# Nanobody substitutions against a DUF2922 protein

The target was a DUF2922 domain-containing protein from Bacilli, and the sequence used may represent just one domain of it. The site combined strand residues with neighboring loops.

Target sequence: MKEVLQLSFLTSASKAVHLQIQNPKQPVDPVAVNAAMDAIVGSDIFLFPTGRIIKKVAAKVNTSDTSILTLP

Starting nanobody (VHH), 124 residues: QVQLVESGGGLVQAGGSLRLSCAASGRTSSIHSMGWFRQAPGKEREFVAAITLSMNIIYYADSVKGRFTISRDNAKNTVYLQMNSLKPEDTAVYYCAADTRRRAYFLDEEFDYWGQGTQVTVSS

Structure prediction before any mutation:
């Protein structure tokens, strides 16, 4: 099972940006995610072509499973 | 004093896959993020994907999202770009880049170390 945590933000040019964390620590804790997103908004460490992060928008966890079938 | 060496480029049919590698050497403890850029003939160099090494945060350009996957070897200063569902418009020289300035700026002027580039050609 693969999990990807996607964090979505709004930039100062009012454009969405999406950051991904592959295989996040399990279990994904919404309180910890929210605090991390607030820290990202409050910091000045990310810069995109559309500007700085000014607002958090959403967090999603995407999961997928792959099973390999052994053939006789 | 960081050296970056790309590998894995080549010629592939549309719909195919390639995996690029970038090995960093030298003062690798100063690297805060690594990423991939590409430049097609007659076009400006464009951002493809980057990963912050301390936070393991990944960002993709919209044009490659869902088709390309950036990853790193946990024990090494090596990043990979798995390129799936390749299209002729992905044809470019792909450059590995490293940022040692403590910011996750996904702009090419903020990356201070660059590899020599590896050619990827996608034929229809």
């Amino acid at each position: 099972m693969k999990e990807v945590l996607q964090l979505s933000f709004l930039t100062s040019a009012s454009k969405a940006v999406h950051l991904q964390i592959q295989n996040p620590k399990q279990p994904v804790d919404p309180v910890a995610v929210n605090a991390a997103m607030d820290a990202i908004v409050g910091s000045d460490i990310f810069l995109f072509p559309t500007g700085r992060i000014i607002k958090k928008v959403a967090a999603k966890v995407n999961t997928s499973d792959t099973s390999i079938l052994t053939l006789p | 004093q960081v050296q970056l060496v790309e590998s894995g480029g080549g010629l592939v049919q549309a719909g195919g896959s390639l995996r690029l590698s970038c090995a960093a050497s030298g003062r690798t403890s100063s690297i805060h993020s690594m990423g991939w850029f590409r430049q097609a003939p007659g076009k400006e160099r464009e951002f493809v994907a980057a990963i912050t090494l301390s936070m393991n945060i990944i960002y993709y350009a919209d044009s490659v999202k869902g088709r390309f996957t950036i990853s790193r070897d946990n024990a090494k200063n090596t990043v990979y770009l798995q390129m799936n569902s390749l299209k002729p418009e992905d044809t470019a020289v792909y450059y590995c880049a490293a940022d040692t300035r403590r910011r996750a700026y996904f702009l090419d002027e903020e990356f201070d170390y660059w590899g020599q580039g590896t050619q990827v050609t996608v034929s229809s």

Numbering runs sequentially along each chain, not by an antibody scheme. The site comprised target Gln6 and Val17 through Ile21 in strands, and Gln22, Asp44 through Pro49, and Arg52 in loops.

Every structure and outcome here was computed by a prediction model, and none was measured in a lab. Each variant was compared with the template, the best design up to that point. Substitutions always refer to the nanobody, whose starting version could not be placed confidently on the target.

## The CDR2 and CDR3 loops

N56G removed an amide side chain from CDR2, where the contacts of Asn56 were unknown. Predicted binding was essentially unchanged, and the template stayed. The variant had no reliable placement either.

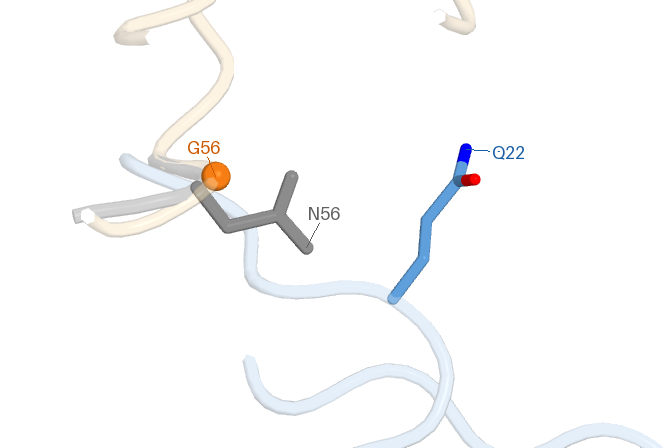
N56G near target Gln22, with the old side chain in gray, the new residue in orange and the target in blue. In every panel, a dashed line is a polar contact in that particular model; the description keeps to bonds found in a majority of the models.

F106L replaced an aromatic ring in CDR3, whose partners were also unknown, with a smaller aliphatic group. It was predicted to weaken binding and was dropped. The pose remained uncertain, so contacts could not explain the loss.

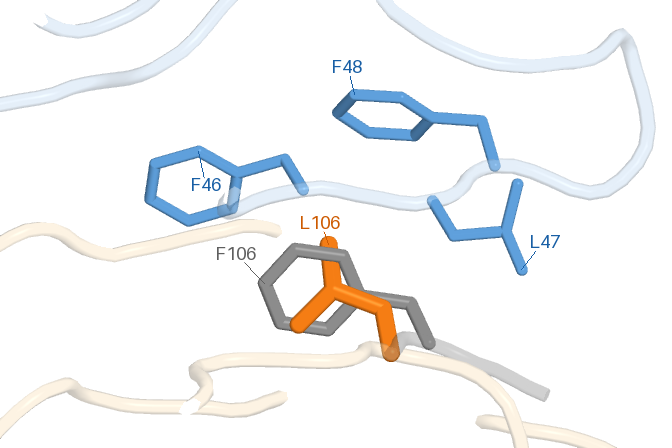
F106L beside target Phe46, Leu47 and Phe48.

N56Q+I57L lengthened one CDR2 side chain and moved the branch point of the next, neither having established contacts. The pair made little difference to predicted binding and was not kept. The binding geometry was still unresolved.

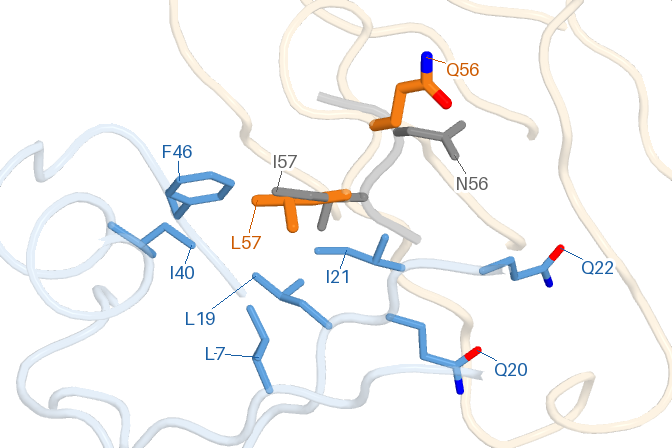
N56Q+I57L with target residues including Leu19, Ile21, Gln22 and Phe46.

Y59L exchanged a CDR2 tyrosine, with no assigned partners yet, for leucine. This variant was expected to be a weaker binder and was set aside. The ring or its hydroxyl may have mattered, but no dependable pose showed how.

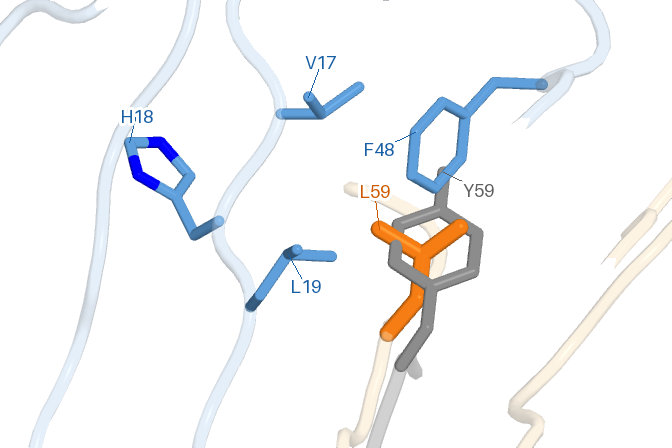
Y59L near target Val17, His18, Leu19 and Phe48.

I57V trimmed one carbon from Ile57 in CDR2, whose contacts were undetermined. Predicted binding stayed about level, and the placement stayed uncertain. The template kept isoleucine.

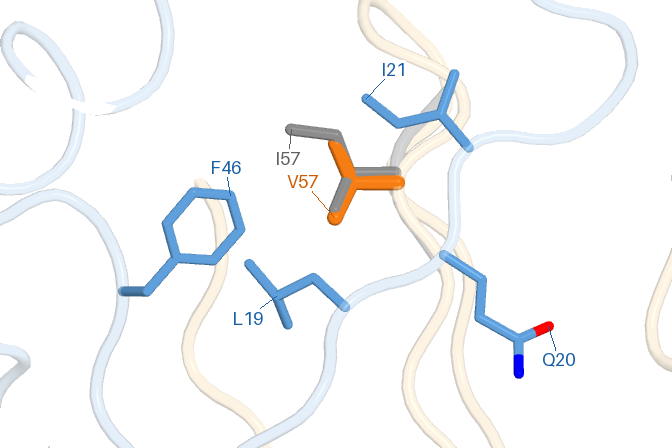
I57V with target Leu19, Gln20, Ile21 and Phe46.

A104M put a long, flexible side chain in place of a CDR3 methyl group with no known partners. By the score it was neither superior nor inferior, and it was not adopted. It too lacked a trustworthy pose.

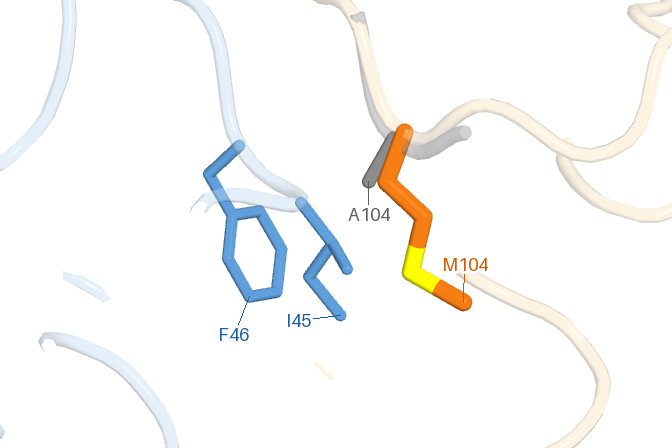
A104M beside target Ile45 and Phe46.

L107V shortened a CDR3 leucine, likewise without established contacts. Predicted binding was improved, and the variant became the template. The nanobody now had a confident placement, with Val107 resting against target Leu47. Valine branches close to the backbone and favors extended conformations, so it may have helped this stretch of CDR3 lie along the target loop.

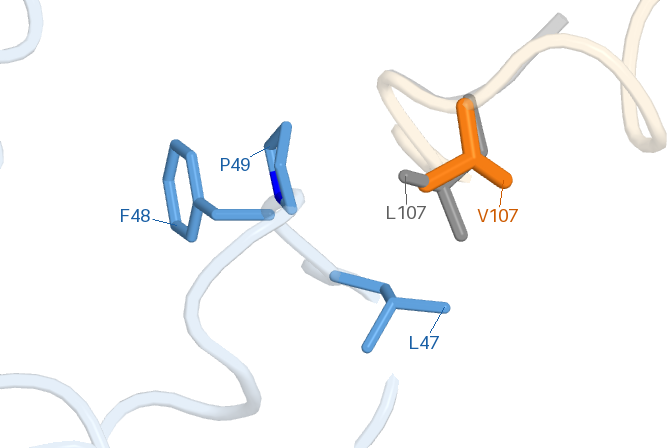
L107V next to target Leu47, Phe48 and Pro49.

## Around the target's Asp44 to Pro49 loop

Y105R changed a well-connected CDR3 residue. Tyr105 lay against target Ile45, Phe46 and Leu47, and hydrogen-bonded to Arg52 and the backbone of Asp44. The variant was predicted to bind worse and was discarded.

Arg105 kept the Asp44 backbone bond and the Leu47 contact and added a salt bridge to Asp44, but lost Ile45, Phe46 and Arg52. Elsewhere, nanobody Val107 gained target Phe48 and Pro49, while framework Lys65 lost a hydrogen bond to target His18. The charge pair apparently could not replace the broad aromatic surface.

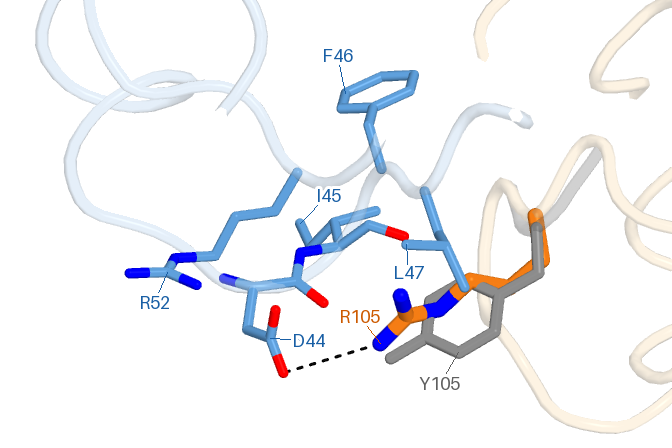
Y105R with target Asp44, Ile45, Phe46, Leu47 and Arg52.

Y59G+A104V altered both CDR2 and CDR3. Tyr59 covered target Val17, Leu19 and Phe48, while Ala104 touched Phe46 and made backbone hydrogen bonds with Ile45 and Leu47. Predicted binding was sharply reduced, so the template stayed. No confident pose survived. Removing the ring probably uncovered a hydrophobic patch, in line with Y59L, though valine at 104 could also have contributed.

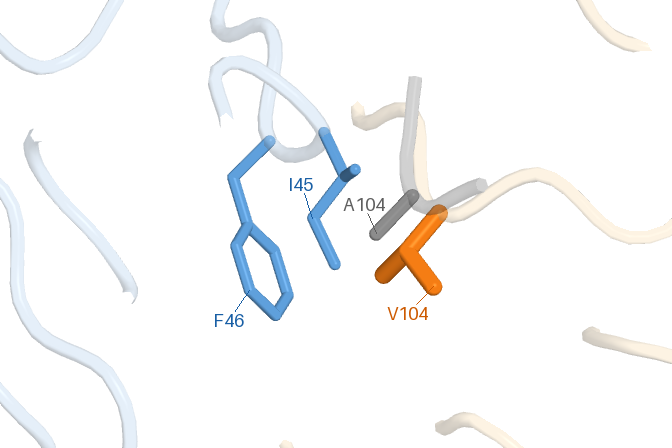
A104V beside target Ile45 and Phe46.

R102K kept the positive charge at a CDR3 position where arginine only grazed target Ile45. It was predicted to strengthen binding and joined L107V in the template. Lys102 made no persistent target contact. Nanobody Val107 gained target Pro49, and Lys65 lost its bond to target His18. These shifts did not clearly explain the gain, which may have been indirect.

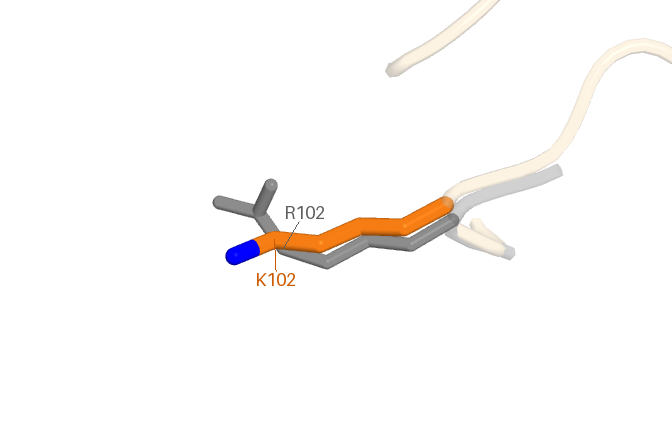
R102K, with no target residue close enough to be drawn.

H32N+E110Y changed His32 in CDR1 and Glu110 in CDR3, neither of which touched the target consistently. The result was expected to be a stronger binder, and both substitutions were carried forward. Asn32 still made no steady contact, but Tyr110 reached target Leu47, and nanobody Val107 added target Phe48. An aromatic ring plausibly suited this nonpolar surface better than a carboxylate, although the two substitutions were not separated.

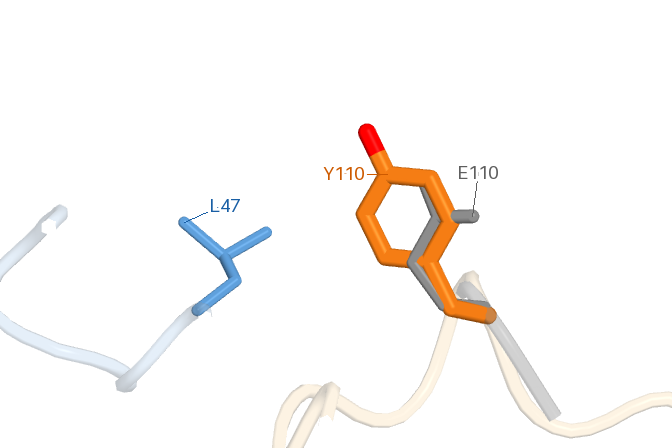
E110Y next to target Leu47.

## CDR3 positions 105 through 110

Y105R was tried on the updated template, where Tyr105 still touched target Ile45, Phe46 and Leu47 and bonded to Asp44 and Arg52. Predicted binding was reduced, and tyrosine stayed.

Arg105 hydrogen-bonded to the backbone of Asp44 and Ile45, but its only packing partner was Leu47. In CDR2, Met55 lost target Ile45 and Asn56 lost its backbone-to-backbone bond with target Gln22, suggesting that the ring also helped seat the neighboring loop.

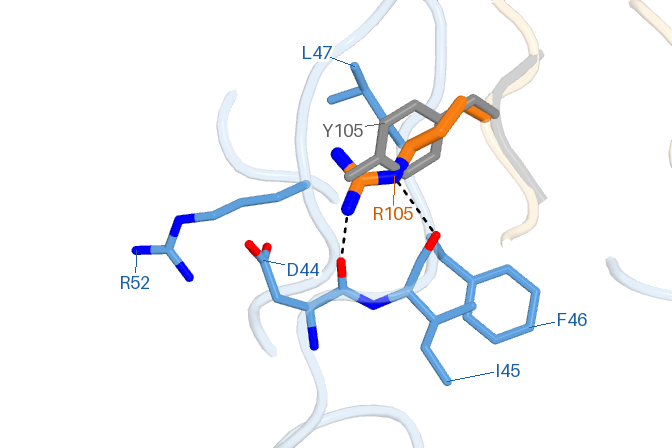
Y105R among target Asp44, Ile45, Phe46, Leu47 and Arg52.

Y105R+V107M combined that replacement of Tyr105 with a longer side chain at Val107, which touched target Leu47, Phe48 and Pro49. The combination was predicted to weaken binding and was not retained.

Met107 kept valine's partners, and Arg105 behaved as in the preceding variant, with the same CDR2 losses. Nanobody Met55 and Phe106 picked up target Phe46, evidently without making up the deficit. Since Y105R alone gave a similar result, methionine's own effect remained unclear.

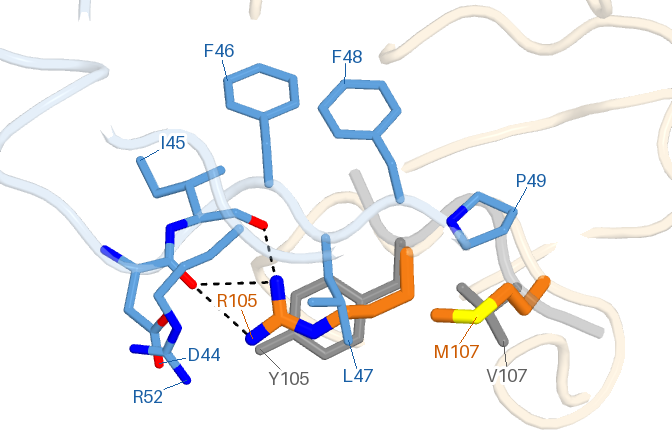
Y105R+V107M along target Asp44 through Pro49, with Arg52.

Y110F removed the hydroxyl from the tyrosine that leaned on target Leu47. Predicted binding was effectively unchanged, and the template kept Tyr110. Phe110 touched the same leucine, which suggested that the ring supplied the contact and the hydroxyl added little.

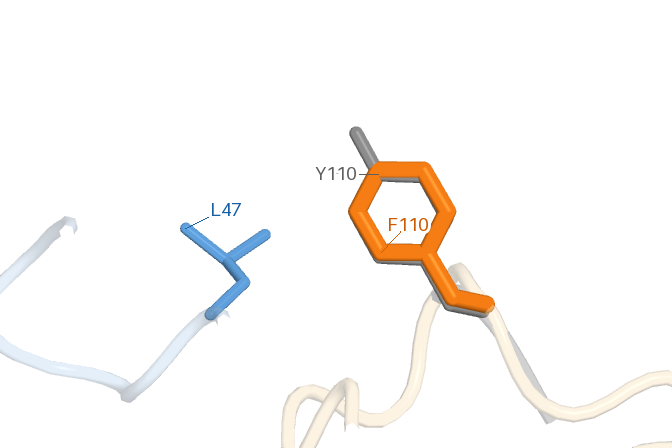
Y110F beside target Leu47.

M34V+Y105R changed Met34 in CDR1, which had no lasting target contact, along with Tyr105 and its network across the target loop. This variant was inferior by the score and was dropped.

Val34 made no steady contact either. Arg105 touched target Leu47, bonded to the Asp44 and Ile45 backbone, and formed a salt bridge with Asp44. Nanobody Met55 lost target Ile45, and Val107 lost Phe48 and Pro49. Once more, extra polar contacts did not seem to repay the lost packing.

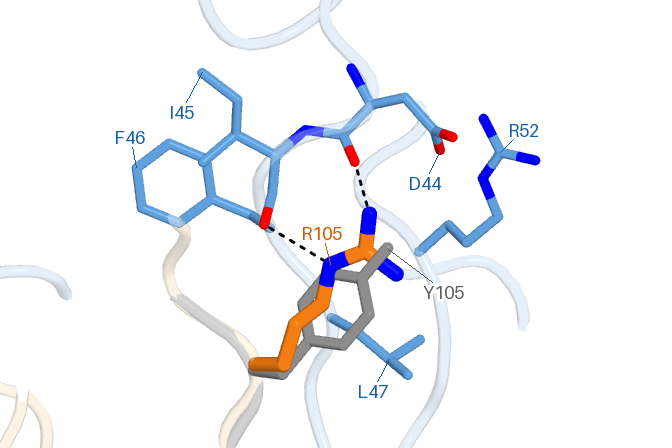
Y105R with target Asp44 through Leu47, and Arg52.

Y105I offered a purely hydrophobic side chain in place of the tyrosine that spanned target Ile45 to Leu47 and bonded to Asp44 and Arg52. It was predicted to bind far worse, leaving the template as it was. Ile105 retained only Leu47. Arginine had at least kept a hydrogen bond to Asp44 and had cost less, so the position seemed to need reach and a polar tip as well as nonpolar surface.

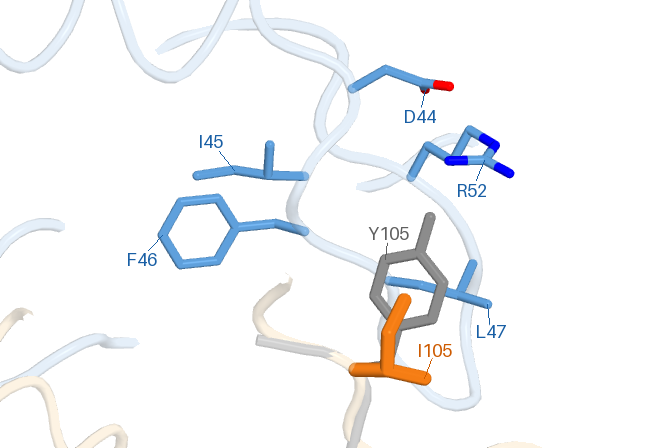
Y105I with target Asp44, Ile45, Phe46, Leu47 and Arg52.

## Backbone pairing at target Gln20 and Leu47

I58E+F106Y changed two residues that paired backbone to backbone with the target. Ile58 in CDR2 bonded to Gln20 and touched Gln22, while Phe106 in CDR3 bonded to Leu47 and touched Phe48. Predicted binding fell steeply, and neither substitution was kept.

Both retained their contacts. Glu58 added packing against target Gln20 and a hydrogen bond to Gln22, and Tyr106 added Phe46. However, nanobody Asn56 lost its hydrogen bonds to the Gln22 backbone, and Met55 lost target Ile45. Either the new charge or the new hydroxyl may have unsettled CDR2.

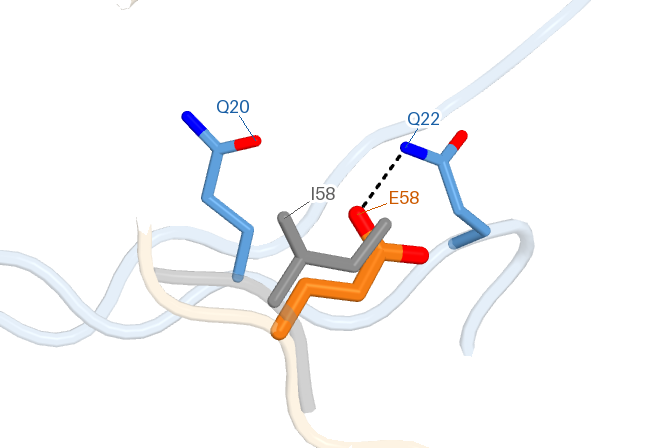
I58E beside target Gln20 and Gln22.

R103T+F106Y altered Arg103 in CDR3, which just brushed target Ile45, together with Phe106 and its contacts to Leu47 and Phe48. The variant was expected to be a much weaker binder and was discarded.

Thr103 settled against target Ile45, and Tyr106 again added Phe46, but nanobody Met55 lost Ile45 and Val107 lost Phe48. F106Y was common to both of these large drops, hinting that a hydroxyl fitted poorly among the target's phenylalanines. It was never tried alone, so this remained an inference.

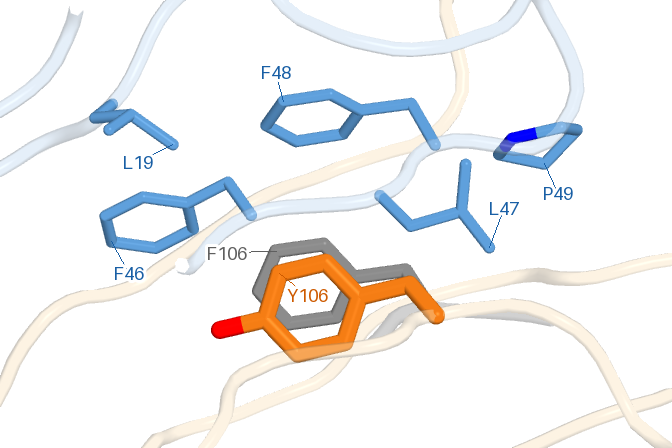
F106Y with target Leu19, Phe46, Leu47, Phe48 and Pro49.

I58L+Y59K changed adjacent CDR2 residues: Ile58, which met target Gln20 and Gln22, and Tyr59, which covered Val17, Leu19 and Phe48. Predicted binding was greatly reduced, and the template stood. The nanobody could no longer be placed with confidence. A charged lysine would be poorly matched to that hydrophobic patch, consistent with the other Tyr59 replacements, although I58L might have shared the cost.

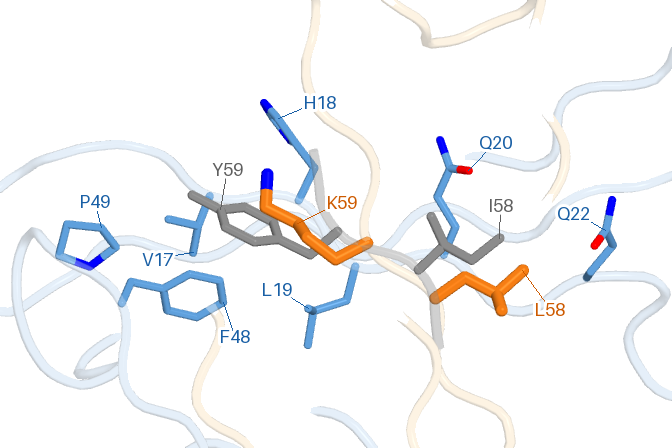
I58L+Y59K with target residues including Val17, Leu19, Gln20, Gln22 and Phe48.

## The complete interface

The best design was H32N+R102K+L107V+E110Y. It was predicted to bind far better than the starting nanobody, with moderate confidence in the modelled interface.

Final sequence: QVQLVESGGGLVQAGGSLRLSCAASGRTSSINSMGWFRQAPGKEREFVAAITLSMNIIYYADSVKGRFTISRDNAKNTVYLQMNSLKPEDTAVYYCAADTRKRAYFVDEYFDYWGQGTQVTVSS

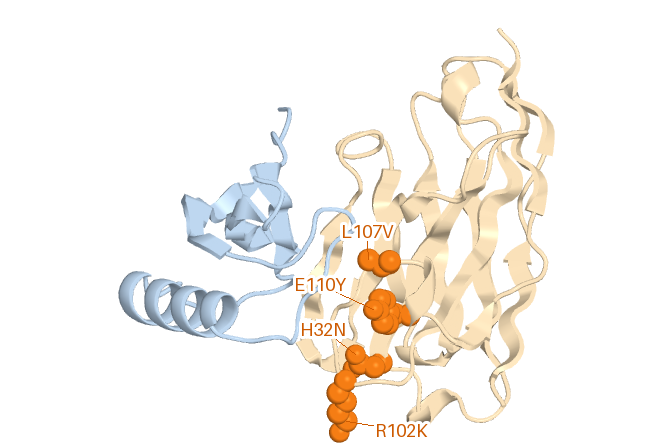
The whole final complex, with the target in pale blue, the nanobody in pale orange and the side chains that differ from the start as orange spheres.

## What this target wants

The predictions favored two stretches of backbone pairing, each supported by hydrophobic side chains. In CDR2, Asn56 and Ile58 paired with target Gln22 and Gln20. Met55 touched target Ile45, Ile57 met Leu19, Ile21 and Phe46, and Tyr59 covered Val17, Leu19 and Phe48. Framework Tyr60 and Lys65 added contacts to target Gln20 and Gln6, respectively.

In CDR3, Ala104 and Phe106 paired with the target backbone at Ile45 and Leu47. The models preferred tyrosine at 105, combining a broad ring with a hydrogen-bonding tip, along with phenylalanine at 106 and compact valine at 107. Either tyrosine or phenylalanine served at 110. Lysine was favored over arginine at 102, for no clear structural reason.

The predictions argued against replacing the aromatic residues at 59, 105 and 106, and against trading the packing of Tyr105 for a salt bridge to target Asp44. Glutamate at 58 and tyrosine at 106 also deserved caution, though both were seen only in combinations. Added contacts repeatedly failed to raise predicted binding when existing ones were lost elsewhere.